User: The target is a bacterial glutamyl-tRNA amidotransferase.

Target sequence: MPLSAQIVEDMKTAMKAKDTVALNVIRGLKSAIKYAAIEKFGAEGELDDTDSIAVVRKEIKKRQDSVASYEGAGRQDLADTEKAEIAVLERYLPAAMSADDLVKLVEAVIAELGATTKKDMGGVMKVLQERAAGRADNRALSTEVAKRLQ

Starting binder: SPEARALRAGLRILRENQRNPKPGKIDYDNPEVIEFVAIEMRRAIRRMLAAQGLSDAELQRRLARLDALSDTELMAKAREALR

All structures and binding effects here are computed predictions, not measurements.

What happens to the binder with phenylalanine in place of Glu35, isoleucine in place of Phe36 and lysine in place of Glu40?

Model: This mutant is predicted to diminish binding sharply, and cannot be placed reliably on the target. Originally, Glu35 and Phe36 in the binder's second helix meet target Ser31, Phe36 also lies against target Ala32 and Tyr35, and Glu40 pairs with target Lys62. Reversing that charge may contribute.

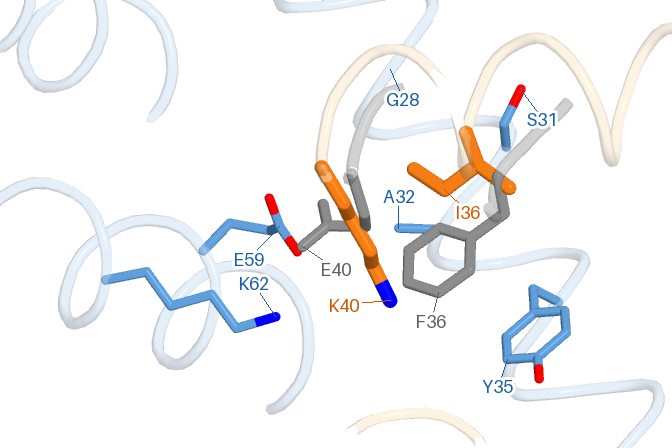
Isoleucine in place of Phe36 and lysine in place of Glu40 near target Tyr35 and Lys62, with old side chains gray, new ones orange and target residues blue. In every panel, a dashed line is a polar contact in that particular model; the description keeps to bonds found in a majority of the models.

User: What about leucine in place of Ile26 and threonine in place of Val33?

Model: The pair is predicted to be deleterious. Loop residue 26 keeps target Ile38 but loses Tyr35 and Glu39. Threonine still touches target Tyr35, though its polarity may suit the ring less well.

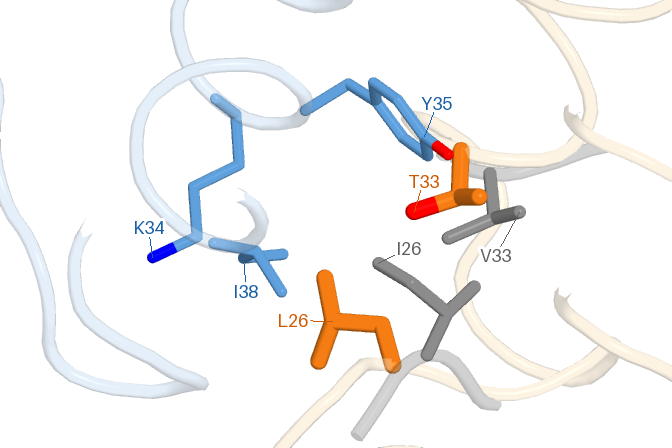
Leucine in place of Ile26 and threonine in place of Val33, with target Tyr35 and Ile38.

User: And aspartate in place of Pro23, glutamine in place of Arg43 and aspartate in place of Arg47?

Model: These are predicted to be strongly deleterious, leaving no dependable bound structure. Pro23 has no lasting contact, but Arg43 forms salt bridges with target Glu82 and Glu85, and Arg47 rests on target Ser66 and Tyr70. Shortening both arginines probably sacrifices that reach.

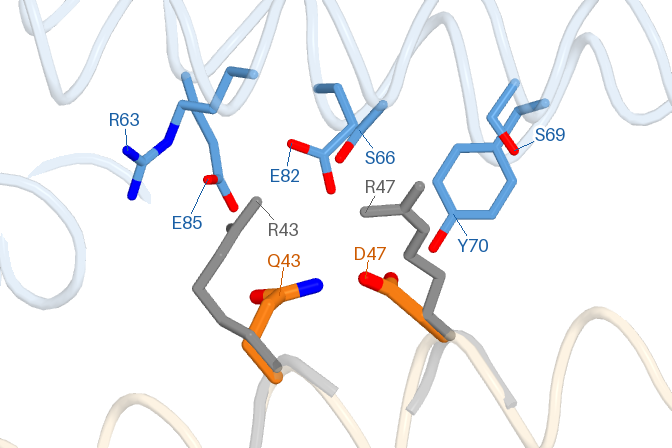
Glutamine in place of Arg43 and aspartate in place of Arg47, overlaid near target Tyr70, Glu82 and Glu85.

User: What about leucine in place of Asp27, phenylalanine in place of Val37 and asparagine in place of Asp71?

Model: This mutant is predicted to boost binding and becomes the running best. Unlike their predecessors, Leu27 and Phe37 both contact target Tyr35, plausibly giving its ring nonpolar cover, while binder Ile26 shifts to target Ala43. Position 71 stays outside the interface.

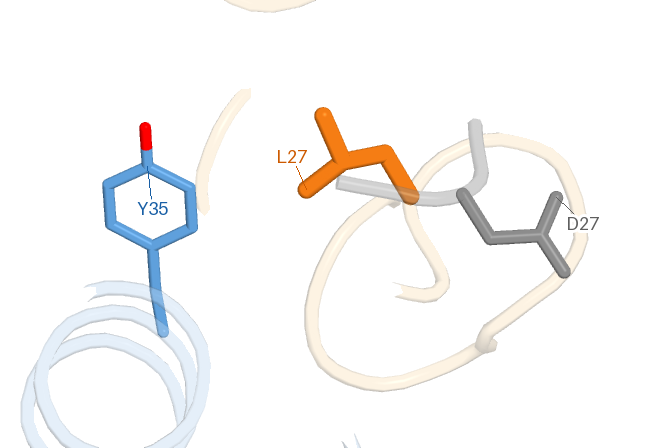
Leucine in place of Asp27, beside target Tyr35.

User: How about tyrosine in place of Asn17, alanine in place of Lys25 and tyrosine in place of Phe36?

Model: The combination is predicted to be neutral and is not kept. Tyr36 retains phenylalanine's packing and adds a hydrogen bond to target Lys62. However, position 25 loses target Ile38 and Glu39, and position 17 its faint contacts, so the effects may cancel.

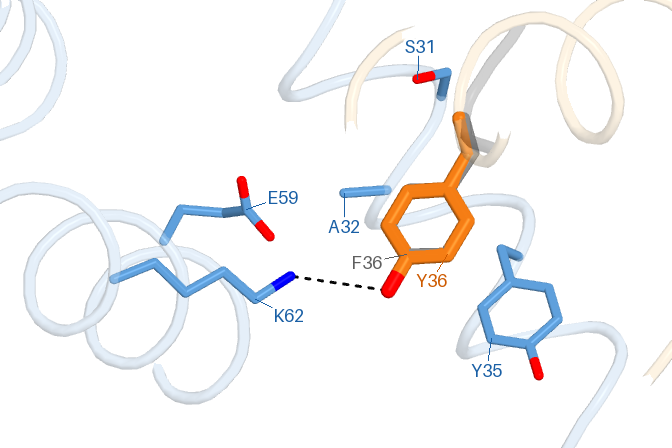
Tyrosine in place of Phe36, with target Ser31, Tyr35 and Lys62.

User: And leucine in place of Glu35, asparagine in place of Arg47 and lysine in place of Leu59?

Model: Together they are predicted to diminish binding greatly, and the binder's placement becomes uncertain. Glu35 had touched target Arg27 and Ser31, and Arg47 target Ser66 and Tyr70. Leu59 lay against target Arg75, which could repel a lysine.

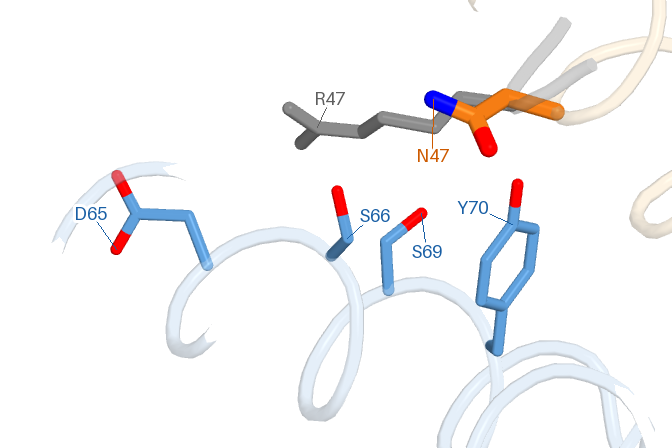
Asparagine in place of Arg47, overlaid near target Ser66 and Tyr70.

User: What about arginine in place of Gln52 and lysine in place of Gln60?

Model: These are predicted to be neutral, so the running best stands. Position 52 engages nothing either way, and position 60 loses only a glancing contact with target Arg75 and Asp77.

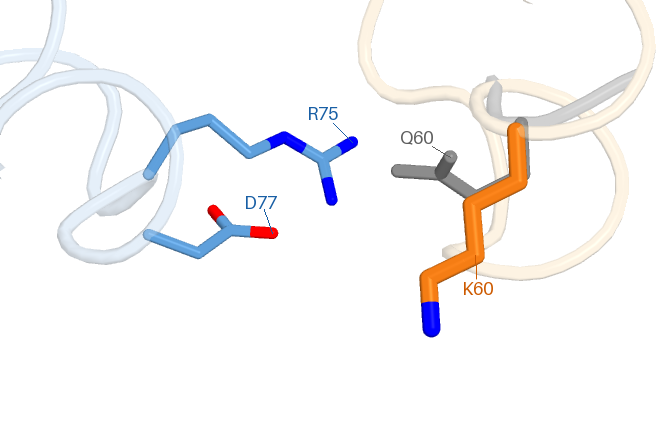
Lysine in place of Gln60, with target Arg75 and Asp77.

User: And valine in place of Ile26, tyrosine in place of Phe37 and serine in place of Arg43?

Model: This mutant is predicted to be highly deleterious. Tyr37 gains a hydrogen bond to target Tyr35, but Val26 only grazes target Ile38, and Ser43 loses all of arginine's contacts. The binder shifts, its Arg47 now pairing with target Glu82, perhaps because serine leaves a gap.

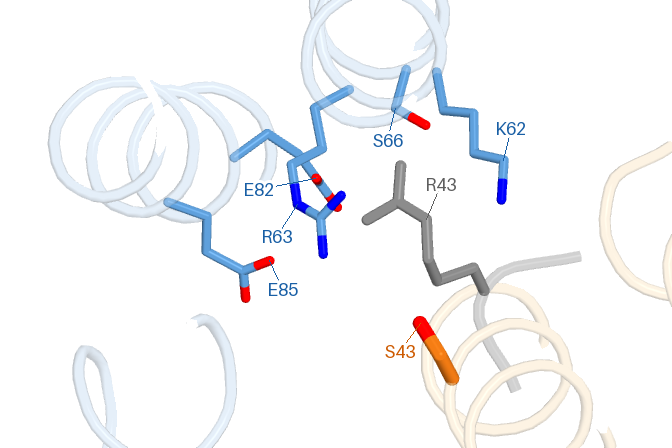
Serine in place of Arg43, with target Arg63, Glu82 and Glu85.

User: How about arginine in place of Lys25, leucine in place of Asn30 and glutamate in place of Asp56?

Model: They are predicted to diminish binding. Arg25 loses target Ile38 and Glu39, while position 30 remains marginal. Glu56 gains a salt bridge to target Arg75 but sits near the negative Asp77, and binder Leu59 loses its packing on that arginine. These costs may outweigh the bridge.

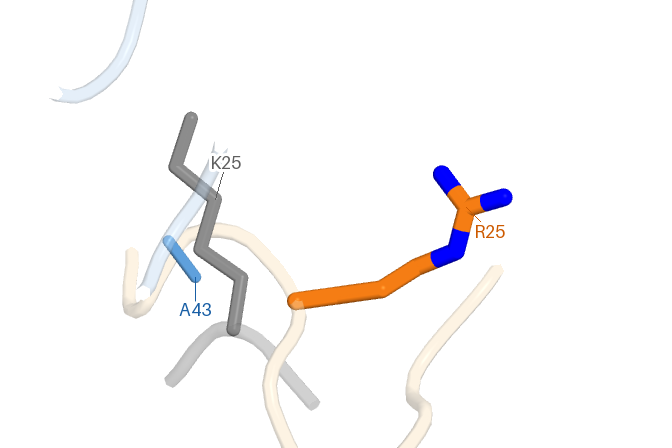
Arginine in place of Lys25, with target Ala43.

User: What of arginine in place of Ile26, lysine in place of Arg42 and lysine in place of Gln60?

Model: The set is predicted to be neutral and is dropped. Position 26 gives up target Ala43, apparently a dispensable contact, and the other two had little or no contact to lose.

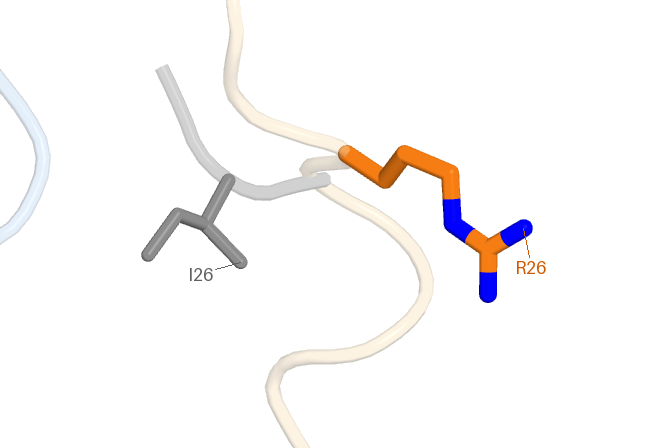
Arginine in place of Ile26, with no target residue close enough to draw.

User: And alanine in place of Ile26, aspartate in place of Glu40 and asparagine in place of Arg43?

Model: These mutations are predicted to diminish binding severely, with no trustworthy complex emerging. Aspartate keeps the charge but may fall short of target Lys62, and asparagine probably cannot span to target Arg63, Glu82 and Glu85. Neither effect is isolated.

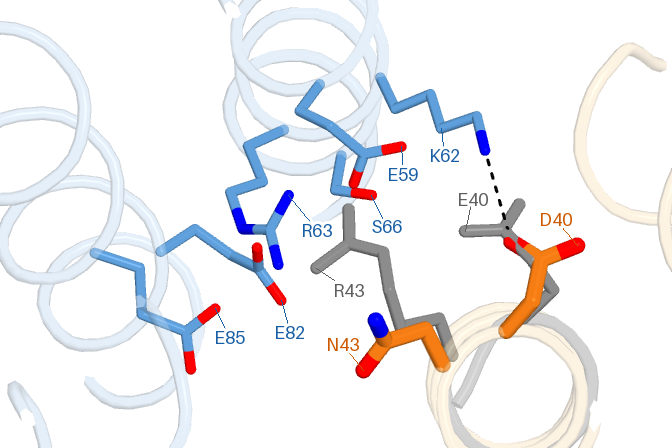
Asparagine in place of Arg43 and aspartate in place of Glu40, with target Lys62, Glu82 and Glu85.

User: What about leucine in place of Glu40 and asparagine in place of Asp56?

Model: The pair is predicted to be strongly deleterious, and the binding arrangement is unresolved. Asp56 only brushed target Arg75, so losing Glu40's salt bridge to target Lys62 is the likelier cause.

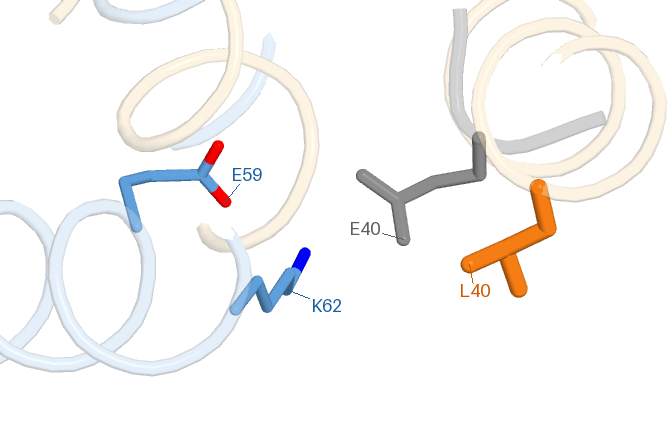
Leucine in place of Glu40, overlaid near target Glu59 and Lys62.

User: And serine in place of Lys25 with alanine in place of Phe37?

Model: This pair is predicted to boost binding and joins the running best. Ala37 loses target Tyr35, and Ser25 trades target Ile38 and Glu39 for a light touch on Ala43. Those losses don't explain the gain, but repacking might: binder Ile13 reaches target Tyr35, while binder Ile26 and Asn30 settle on target Ile38.

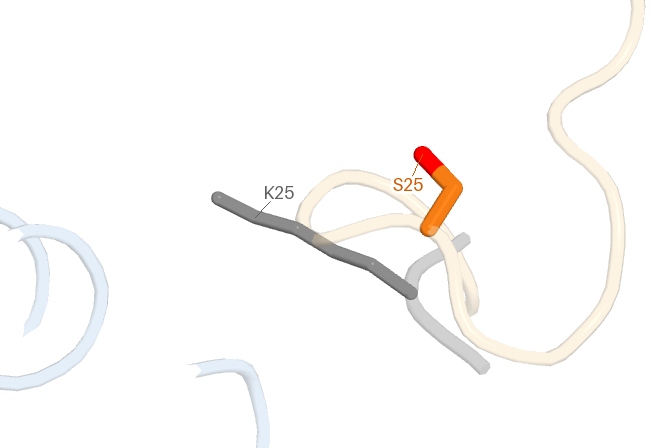
Serine in place of Lys25, with no target residue near enough to show.

User: How about serine in place of Ile26, tryptophan in place of Arg43 and methionine in place of Leu54?

Model: The mutant is predicted to be neutral and is not carried forward. Trp43 loses the salt bridge to target Glu82 but lies against target Lys62 and hydrogen-bonds to Ser66, suggesting that a large side chain can compensate for lost charge. Ser26 loses target Ile38, which binder Leu27 picks up. Met54 preserves the backbone hydrogen bond to target Arg75.

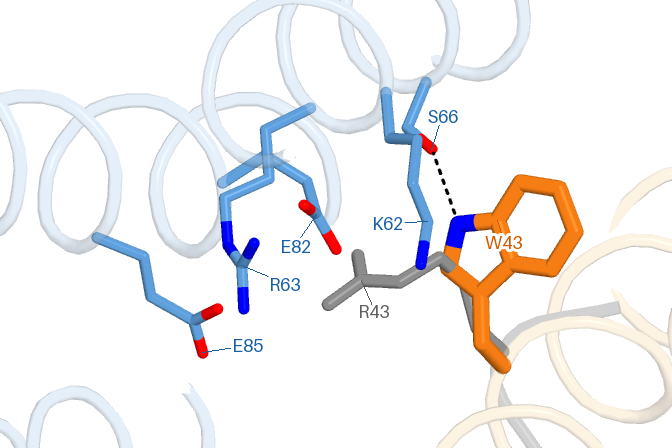
Tryptophan in place of Arg43, with target Lys62, Ser66 and Glu82.

User: What about arginine in place of Ala4, phenylalanine in place of Ala37 and arginine in place of Gln52?

Model: These are predicted to be beneficial, giving a new running best. Phe37 regains target Tyr35 as binder Ile13 leaves it. Neither arginine makes a lasting contact, so phenylalanine is the plausible contributor, though it is not tested alone.

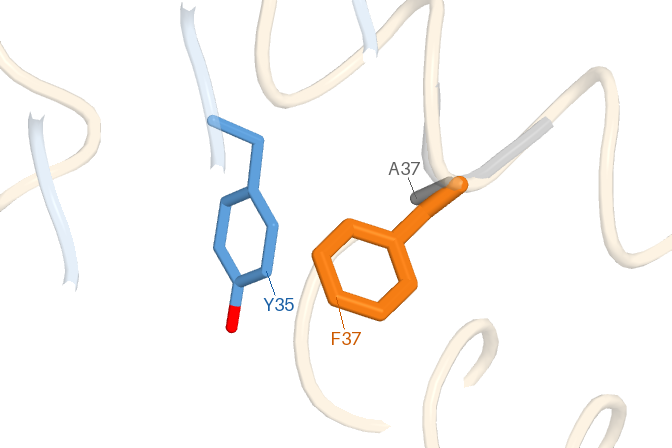
Phenylalanine in place of Ala37, beside target Tyr35.

User: And lysine in place of Pro2 with glutamine in place of Asp29?

Model: This is predicted to be neutral, leaving the running best unchanged. Position 29 stays off the target. Lys2 gains a salt bridge to target Asp65, perhaps worth little so near a chain end.

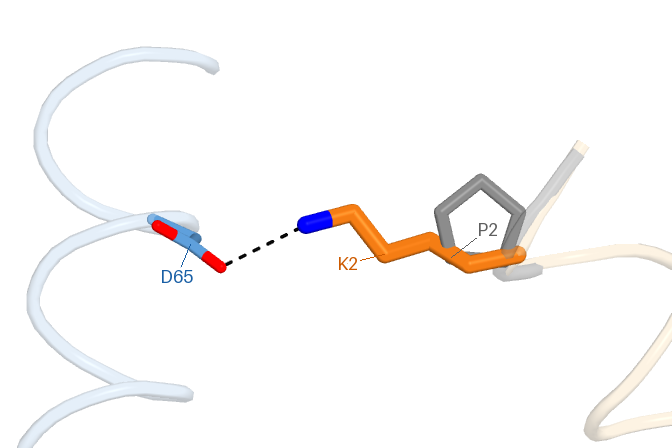
Lysine in place of Pro2, with target Asp65.

User: Which design is best overall?

Model: It carries Arg4, Ser25, Leu27, Phe37, Arg52 and Asn71, which together are predicted to boost binding greatly over the start.

Final binder: SPERRALRAGLRILRENQRNPKPGSILYDNPEVIEFFAIEMRRAIRRMLAARGLSDAELQRRLARLDALSNTELMAKAREALR

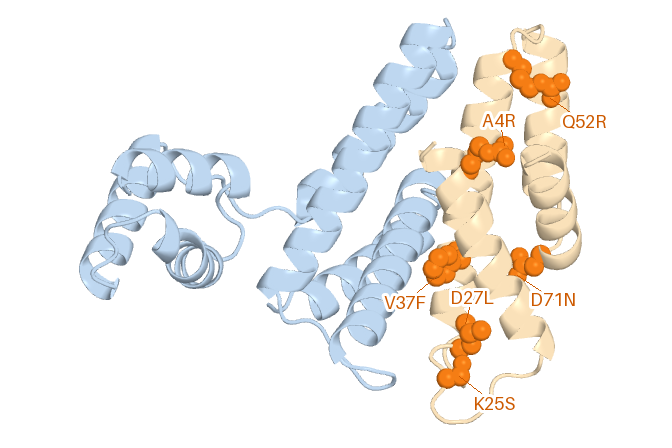
The final complex, with the target pale blue, the binder pale orange and side chains that differ from the start as orange spheres.

User: What does this target want from a binder?

Model: The predictions favor an interface carried by the binder's second helix, with nonpolar Val33, Phe36 and Phe37 around target Tyr35. Tyrosine appears tolerated at 36, and alanine at 37 alongside Ser25. They also favor glutamate at 40 for target Lys62, a large residue at 43 (arginine for target Glu82 and Glu85, or tryptophan), and Arg47 against target Ser66 and Tyr70. At the edges, binder Glu35 meets target Arg27 and Ser31, while binder Leu54, Asp56 and Leu59 engage target Arg75.

Because the mutations come in groups, individual preferences are inferences. The predictions argue against shortening residues 43 or 47, replacing Glu40, or making position 35 hydrophobic, and an extra peripheral salt bridge brings no evident gain.